Student: The target is a LuxR family transcriptional regulator from Rhodococcus, possibly just one domain of it.

Target sequence: MASARDERLHHLTPREQEIAAALSTGKSNNEIADGLFISANTVRFHIRNILRKLGAKNRSEVAAIVSRRRTYSPHDCSSAGFMQREHLLR

Starting binder sequence: SDLAEELMSQLEELGLEDLAEGVEALAKGESPSEALERLIEAAERNPKAAPYISILEDAKQMVEEDPEISPDDLIEFMLDNFREAAQ

Predicted complex (target, then binder):
């Protein structure tokens, strides 16, 4: 039951997937750049491409798409109080 | 493309006309890796290019990490960053 945006996640390059995952955890561009040993300018470029490939309007939509995929996972964690924490809502 | 013409115009304003051949190679669809090596080599021979070499090295790393990258995306990345660095 994935949306069209969720299906597009498979079209991201491996580096784009890493950056999209980092966005979902709330990291800033500088934090992403430091963690991946690339420049902040390169991170910004990758985010722009991620937005374009996913049809997302902003990084919050990317984070929501990635987080929705985790909630959809068959091995959903048993975290207390997070039964249906986030939906892809726009 | 219009982006390639804009980048070549920006290079001329900065005294970096030596790099134009590499930008034309990208725009014509030659190997992005080879074109960027040519750009970096030209930049290394031109003292005025010293502040901009890291932009070219970033672009080369982007090609290595994303083989799908289009020449227009590379040119746009470089144009934006050359303009910002020239301020």
């Amino acid at each position: 039951m994935a949306s069209a945006r969720d299906e597009r996640l498979h079209h991201l390059t491996p580096r784009e997937q890493e950056i999209a995952a980092a966005l979902s955890t709330g990291k800033s561009n500088n934090e992403i750049a430091d963690g991946l040993f690339i420049s902040a300018n390169t991170v910004r470029f990758h985010i722009r491409n991620i937005l374009r490939k996913l049809g997302a309007k902003n990084r919050s939509e990317v984070a929501a798409i990635v987080s929705r995929r985790r909630t959809y996972s068959p091995h959903d964690c048993s975290s207390a109080g997070f039964m249906q924490r986030e939906h892809l809502l726009r | 493309s219009d982006l390639a013409e804009e980048l070549m115009s920006q290079l001329e304003e900065l005294g970096l006309e030596d790099l134009a051949e590499g930008v034309e190679a990208l725009a014509k669809g030659e190997s992005p890796s080879e074109a960027l090596e040519r750009l970096i080599e030209a930049a290394e021979r031109n003292p005025k290019a010293a502040p901009y070499i890291s932009i070219l090295e970033d672009a080369k790393q982007m090609v290595e990490e994303d083989p799908e990258i289009s020449p227009d995306d590379l040119i746009e990345f470089m144009l934006d960053n050359f303009r910002e660095a020239a301020q």

Tutor: Every structure and every verdict on binding we discuss comes from a computer model, not from an experiment.

Student: Might the D58S+Q61R+E84L variant be expected to bind the target more poorly?

Tutor: Yes, poorer binding is predicted, so the starting design remains the working design. In the starting design, D58 on the binder's helix 4 hydrogen-bonds to the target's S39. Q61, one turn along, just brushes the target's F37 and I38, and E84 on helix 5 is at the edge of the target's R44. The model finds no dependable placement for the variant, so its new contacts can't be read. Serine is shorter than aspartate and uncharged, which may weaken the link to S39, but the three mutations aren't separated.

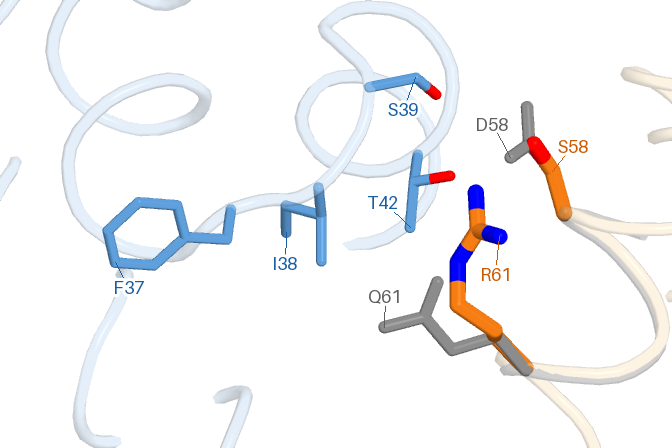
Close-up of D58S and Q61R, laid onto the earlier design's pose, with the old side chains gray, the new ones orange and the target's F37, I38, S39 and T42 blue. Throughout, dashed lines are the polar contacts of just the one model drawn; the discussion ignores those that don't recur across predictions.

Student: A colleague thinks the E6R+D73N variant binds more poorly than the working design. Is that right?

Tutor: Your colleague is right, as far as the prediction goes: binding is worse, and the working design stays unchanged. The binder's E6, on helix 1, has no steady contact with the target. D73, on helix 5, rests against the target's F45 and forms a salt bridge with its R52. Asparagine has no charge, so losing that salt bridge is a plausible cause, though E6R came along with it and the variant's own pose is unreliable.

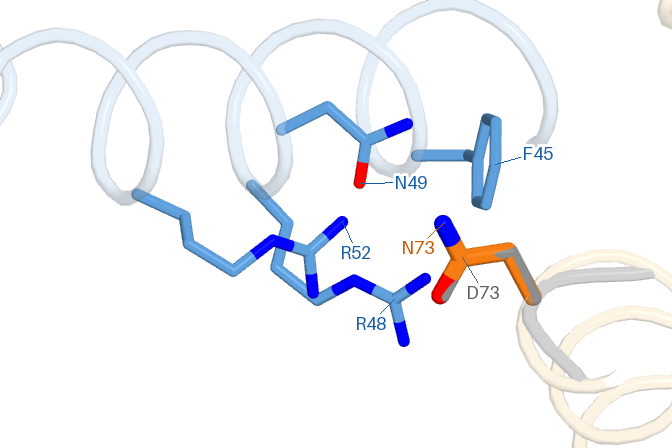
Close-up of D73N, laid onto the earlier design's pose, with the target's F45, R48, N49 and R52.

Student: Would E57K+D66E+D80I disrupt binding to the target?

Tutor: No, the model predicts far stronger binding, and all three mutations are carried into the working design. D66, in the loop after the binder's helix 4, only grazes the target's T13. As E66 it hydrogen-bonds to T13 and to the backbone of R15, and lies against R15 as well. On helix 5, D80 has no steady contact, whereas I80 packs against the target's F45 and R48. A longer acid in the loop and a greasy side chain beside F45 probably both suit the site, but their shares can't be split. K57 touches nothing steadily, so its part is unexplained.

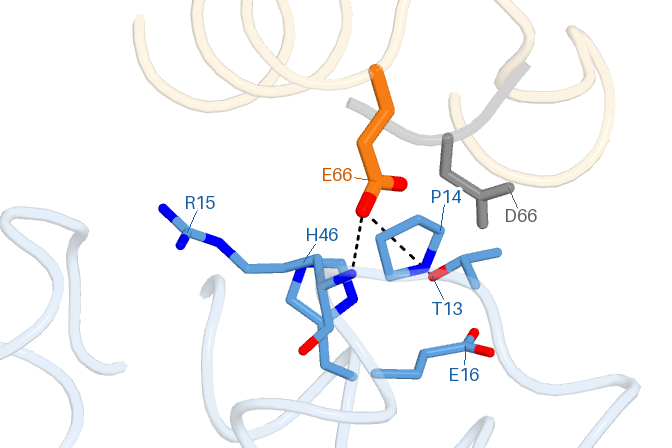
Close-up of D66E in the binder's loop, with the target's T13, P14, R15, E16 and H46.

Student: Does the E66K+I80M+E84K variant still hold onto the target as well as before?

Tutor: No, it is predicted to hold on far less well, so E66, I80 and E84 stay. E66 is the loop residue that now meets the target's T13 and R15, I80 covers F45 and R48, and E84 sits near R44. Two of the mutations put a positive lysine close to target arginines, where like charges should repel. That is the likeliest reason, but the model gives no trustworthy pose for the variant, and the effect of I80M can't be told apart.

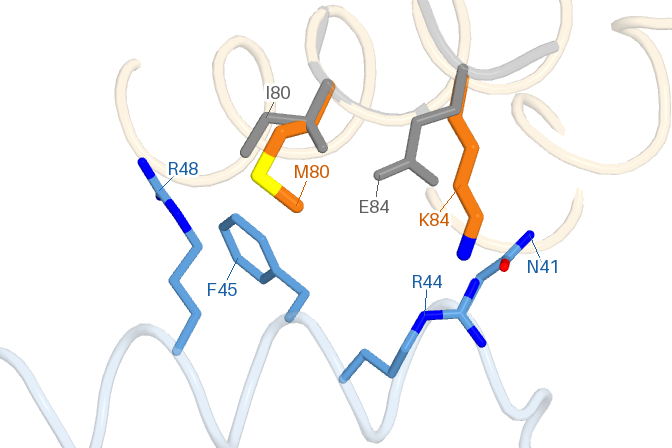
Close-up of I80M and E84K, laid onto the earlier design's pose, with the target's N41, R44, F45 and R48.

Student: Might the D58E+E65Y+F77N variant be expected to bind more poorly?

Tutor: Yes, much poorer binding is expected, and the working design is kept. Three contacts are at stake: D58's hydrogen bond to the target's S39, the salt bridge from E65 on helix 4 to the target's R15, and the packing of F77 on helix 5 against N41 and F45. Tyrosine can't supply E65's negative charge, and asparagine is smaller and more polar than phenylalanine, so either could hurt. D58E keeps the charge on a longer side chain, and nothing here shows how it fares alone.

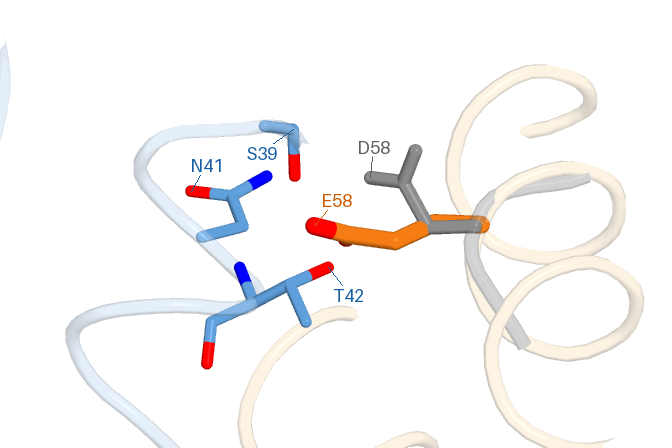
Close-up of D58E, laid onto the earlier design's pose, with the target's S39, N41 and T42.

Student: My colleague expects the E76L+F77L+E84D variant to bind more poorly than the working design. Do you agree?

Tutor: I do: predicted binding is far worse, and nothing is carried forward. In the working design the binder's E76, on helix 5, forms salt bridges with the target's R48 and R52 and also touches F45. Leucine can't form salt bridges, which is the clearest loss. F77L keeps a nonpolar side chain but gives up the aromatic ring facing N41 and F45, while E84D is a shorter acid near R44. The model isn't sure of the variant's pose, so the blame can't be divided.

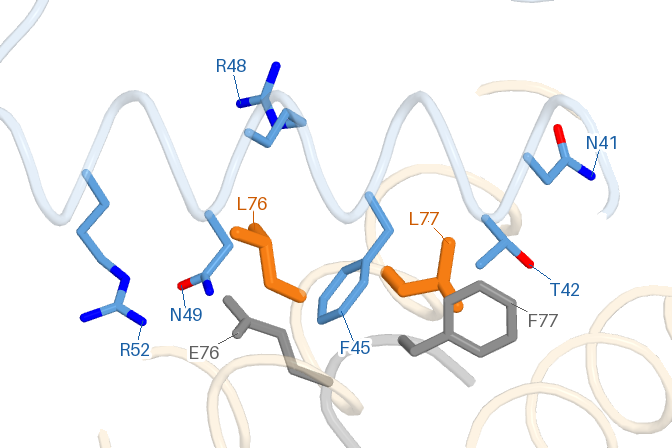
Close-up of E76L and F77L on helix 5, with the target's N41, T42, F45, R48, N49 and R52.

Student: Would D73E+F77Q disrupt binding?

Tutor: Yes, severely, according to the prediction, so D73 and F77 remain. D73 now only packs against the target's F45; its salt bridge with R52 is no longer seen in the working design. F77 still covers N41 and F45. Glutamine is polar and has no ring, so it should be a poor stand-in for phenylalanine there. D73E keeps the charge and adds length, and its own effect is unknown.

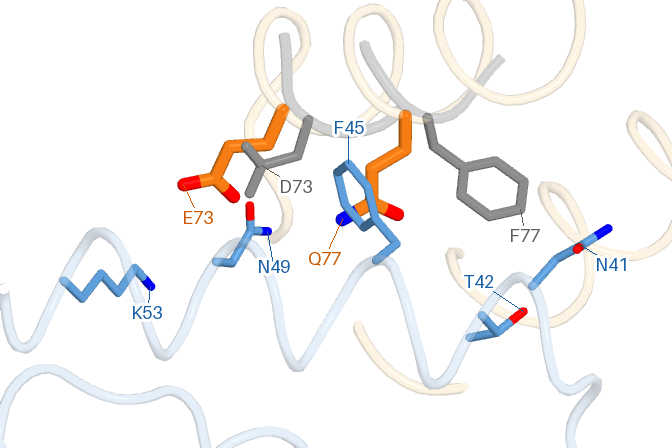
Close-up of D73E and F77Q, laid onto the earlier design's pose, with the target's N41, T42, F45, N49 and K53.

Student: Does the E68D+D73N variant still hold onto the target as well as before?

Tutor: Yes, and better, by the model's estimate; both mutations join the working design. N73 still lies against the target's F45 and gains a hydrogen bond to N49, a sensible match between two polar amides. D73N appeared earlier in a losing variant, but then D73 had a salt bridge with R52 to lose, and E6R was present too. E68D is in the loop, without steady contact before or after, so the contacts don't say whether it helps.

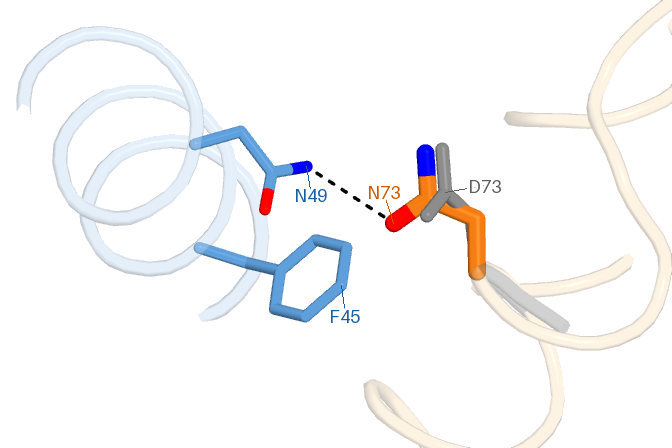
Close-up of D73N on helix 5, with the target's F45 and N49.

Student: Might the S31D+E65Q variant be expected to bind more poorly?

Tutor: No, it is predicted to bind better, and both mutations are kept. On helix 4, E65's salt bridge with the target's R15 becomes a hydrogen bond from Q65 to the same residue. Nearby, the binder's Q61 now packs on I38, and E66 packs on R15 and hydrogen-bonds to H46. Those neighbouring gains may outweigh the lost charge at 65. D31, in a loop, has no steady contact, so its role stays open.

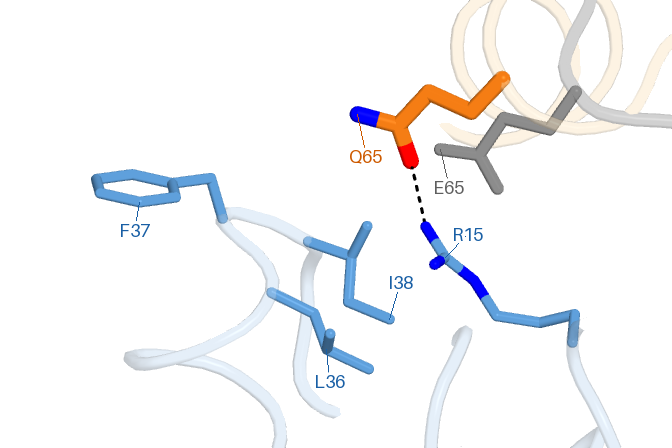
Close-up of E65Q on helix 4, with the target's R15, L36, F37 and I38.

Student: Is my colleague right that the Q10L+I53V variant binds more poorly than the working design?

Tutor: No, predicted binding is comparable; without a gain, the working design keeps Q10 and I53. Q10 is on the binder's helix 1 and I53 on helix 4, and neither residue, old or new, makes steady contact with the target. That fits the flat result.

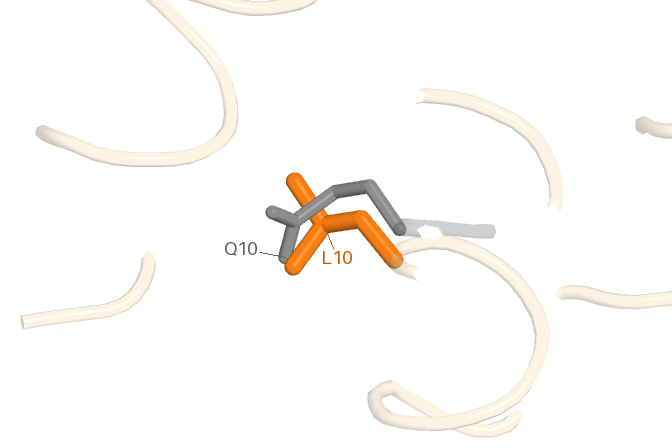
Close-up of Q10L on helix 1, with no target residue close enough to be drawn.

Student: Would M62Q+N73L+F77N disrupt binding?

Tutor: Yes, the model predicts a large loss, and the working design stands. M62, on helix 4, packs on the target's T42 and F45, and F77 covers N41 and F45 from helix 5. Replacing both with polar side chains probably strips nonpolar cover from F45. N73, by now only lightly touching F45 and N49, becomes a leucine that can't hydrogen-bond through its side chain. No single mutation can be held responsible.

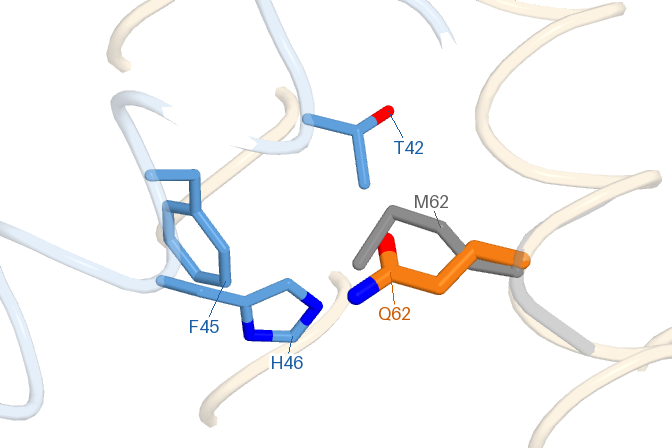
Close-up of M62Q, laid onto the earlier design's pose, with the target's T42, F45 and H46.

Student: Does the D58N+I80F variant still hold onto the target as well as before?

Tutor: No, its predicted hold is far weaker, so D58 and I80 stay. D58N removes the charge from the residue that hydrogen-bonds to the target's S39, while I80F puts a bulkier ring where isoleucine packs on F45 and R48. Phenylalanine is nonpolar too, so greasiness alone may not be enough at 80; size could matter. With no reliable pose, that remains a guess.

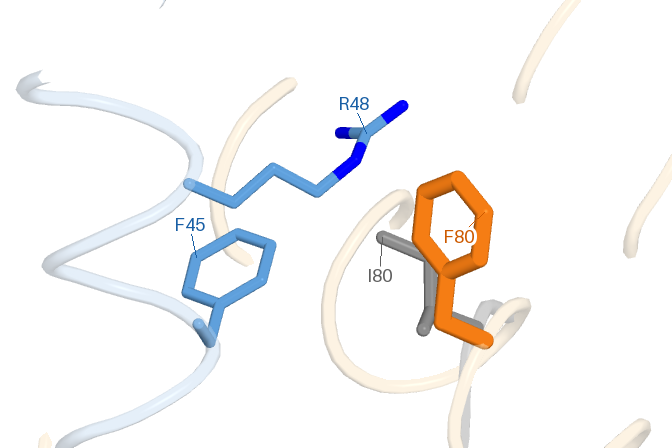
Close-up of I80F on helix 5, with the target's F45 and R48.

Student: Might the A42I+I53V variant be expected to bind more poorly?

Tutor: No, binding should be similar, by prediction, and the working design is unchanged. A42 is on helix 3 and I53 on helix 4, and neither position steadily touches the target before or after. Both mutations swap one nonpolar side chain for another, away from the contacts.

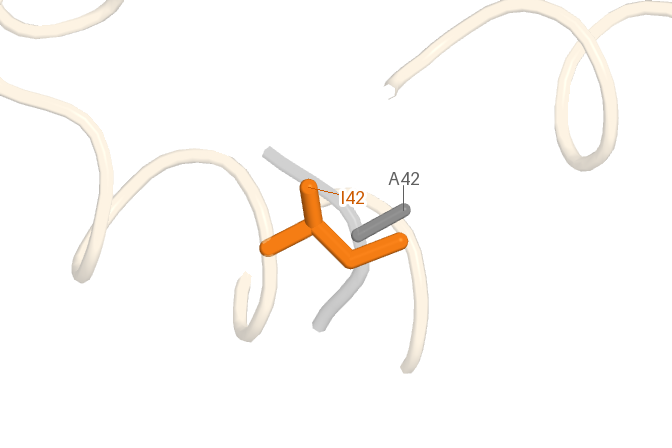
Close-up of A42I on helix 3, with no target residue close enough to be drawn.

Student: My colleague says the Q61W+Q65W variant binds more poorly than the working design. Your opinion?

Tutor: The prediction sides with your colleague, by a wide margin, and both glutamines stay. On helix 4, Q61 hydrogen-bonds to the backbone of the target's F37 and packs on I38, while Q65 hydrogen-bonds to R15. Tryptophan is far bulkier and less suited to those polar contacts, so crowding and lost hydrogen bonds are both plausible. The pair was changed together, so neither can be singled out.

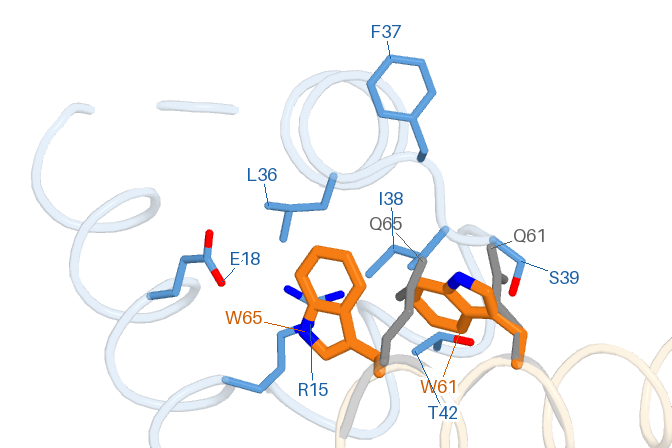
Close-up of Q61W and Q65W, laid onto the earlier design's pose, with the target's R15, E18, L36, F37, I38, S39 and T42.

Student: Would Q65I+E66D disrupt binding?

Tutor: Yes, badly, the model predicts, so Q65 and E66 are retained. Isoleucine's side chain can't hydrogen-bond to the target's R15 as Q65 does. E66 has a salt bridge with R15 and a hydrogen bond to H46; aspartate keeps the charge but is shorter, and may not reach as well. The variant has no dependable pose to confirm either idea.

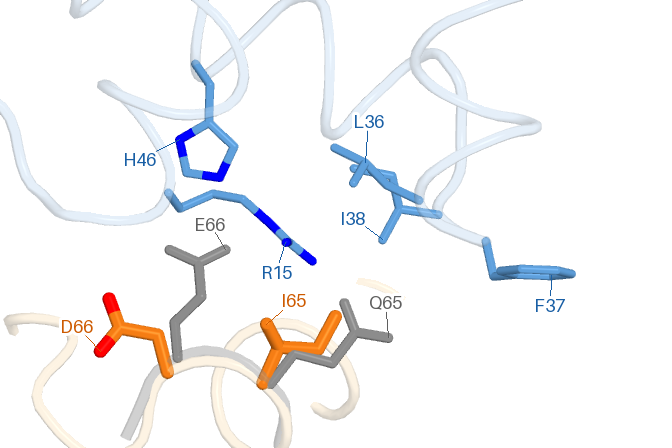
Close-up of Q65I and E66D, laid onto the earlier design's pose, with the target's R15, L36, F37, I38 and H46.

Student: Does the N73D+E76F+I80E variant still hold onto the target as well as before?

Tutor: No, it is predicted to hold on far less well, and the working design is kept. Here the new contacts can be read. F76 packs on the target's F45 and R52 but loses E76's salt bridges with R48 and R52. E80 gains a salt bridge with R48 but gives up I80's packing on F45. D73 still touches F45. Moving the acid from 76 to 80 seems a poor trade, though the contacts alone don't explain so large a drop.

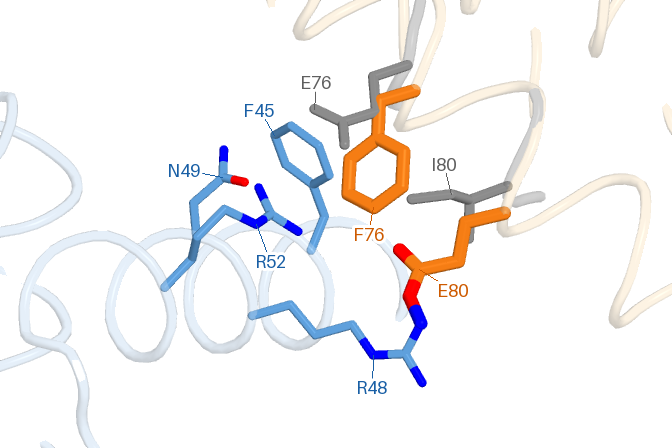
Close-up of E76F and I80E on helix 5, with the target's F45, R48, N49 and R52.

Student: So which design comes out best overall?

Tutor: The working design with S31D and E65Q added, which is predicted to bind far better than the starting design.

Final binder sequence: SDLAEELMSQLEELGLEDLAEGVEALAKGEDPSEALERLIEAAERNPKAAPYISILKDAKQMVEQEPDISPDNLIEFMLINFREAAQ

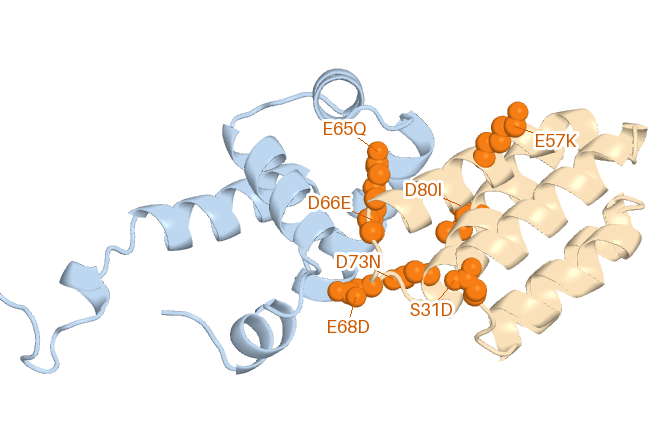
The whole final complex, target pale blue and binder pale orange, with the side chains that differ from the starting design as orange spheres.

Student: What does this target want from a binder?

Tutor: The predictions favor two helices and the loop after the first of them, matching grease to F45 and acids to the arginines. Around the target's F45, keep M62, F77 and I80 nonpolar. Every replacement tried at 77, whether leucine, glutamine or asparagine, sits in a losing variant, as do methionine, phenylalanine and glutamate at 80, so shape may count as well as greasiness.

For the arginines, keep glutamate at 76 for R48 and R52, and at 66 for R15. Avoid lysine at 66, and don't assume the shorter aspartate will do: the starting design had it there, and going back to it came with a loss. On helix 4, polar side chains suit the edge: D58 for S39, Q61 for the backbone of F37, and Q65 for R15. At 65 glutamate also works, while tyrosine, tryptophan and isoleucine appear only in losing variants. At 73, asparagine looks good in the later setting, but its contact is light.

Most of these mutations were tried in company, so treat each preference as likely rather than settled. Positions 10, 42 and 53, away from the target, tolerate the mild changes tried and offer little to gain.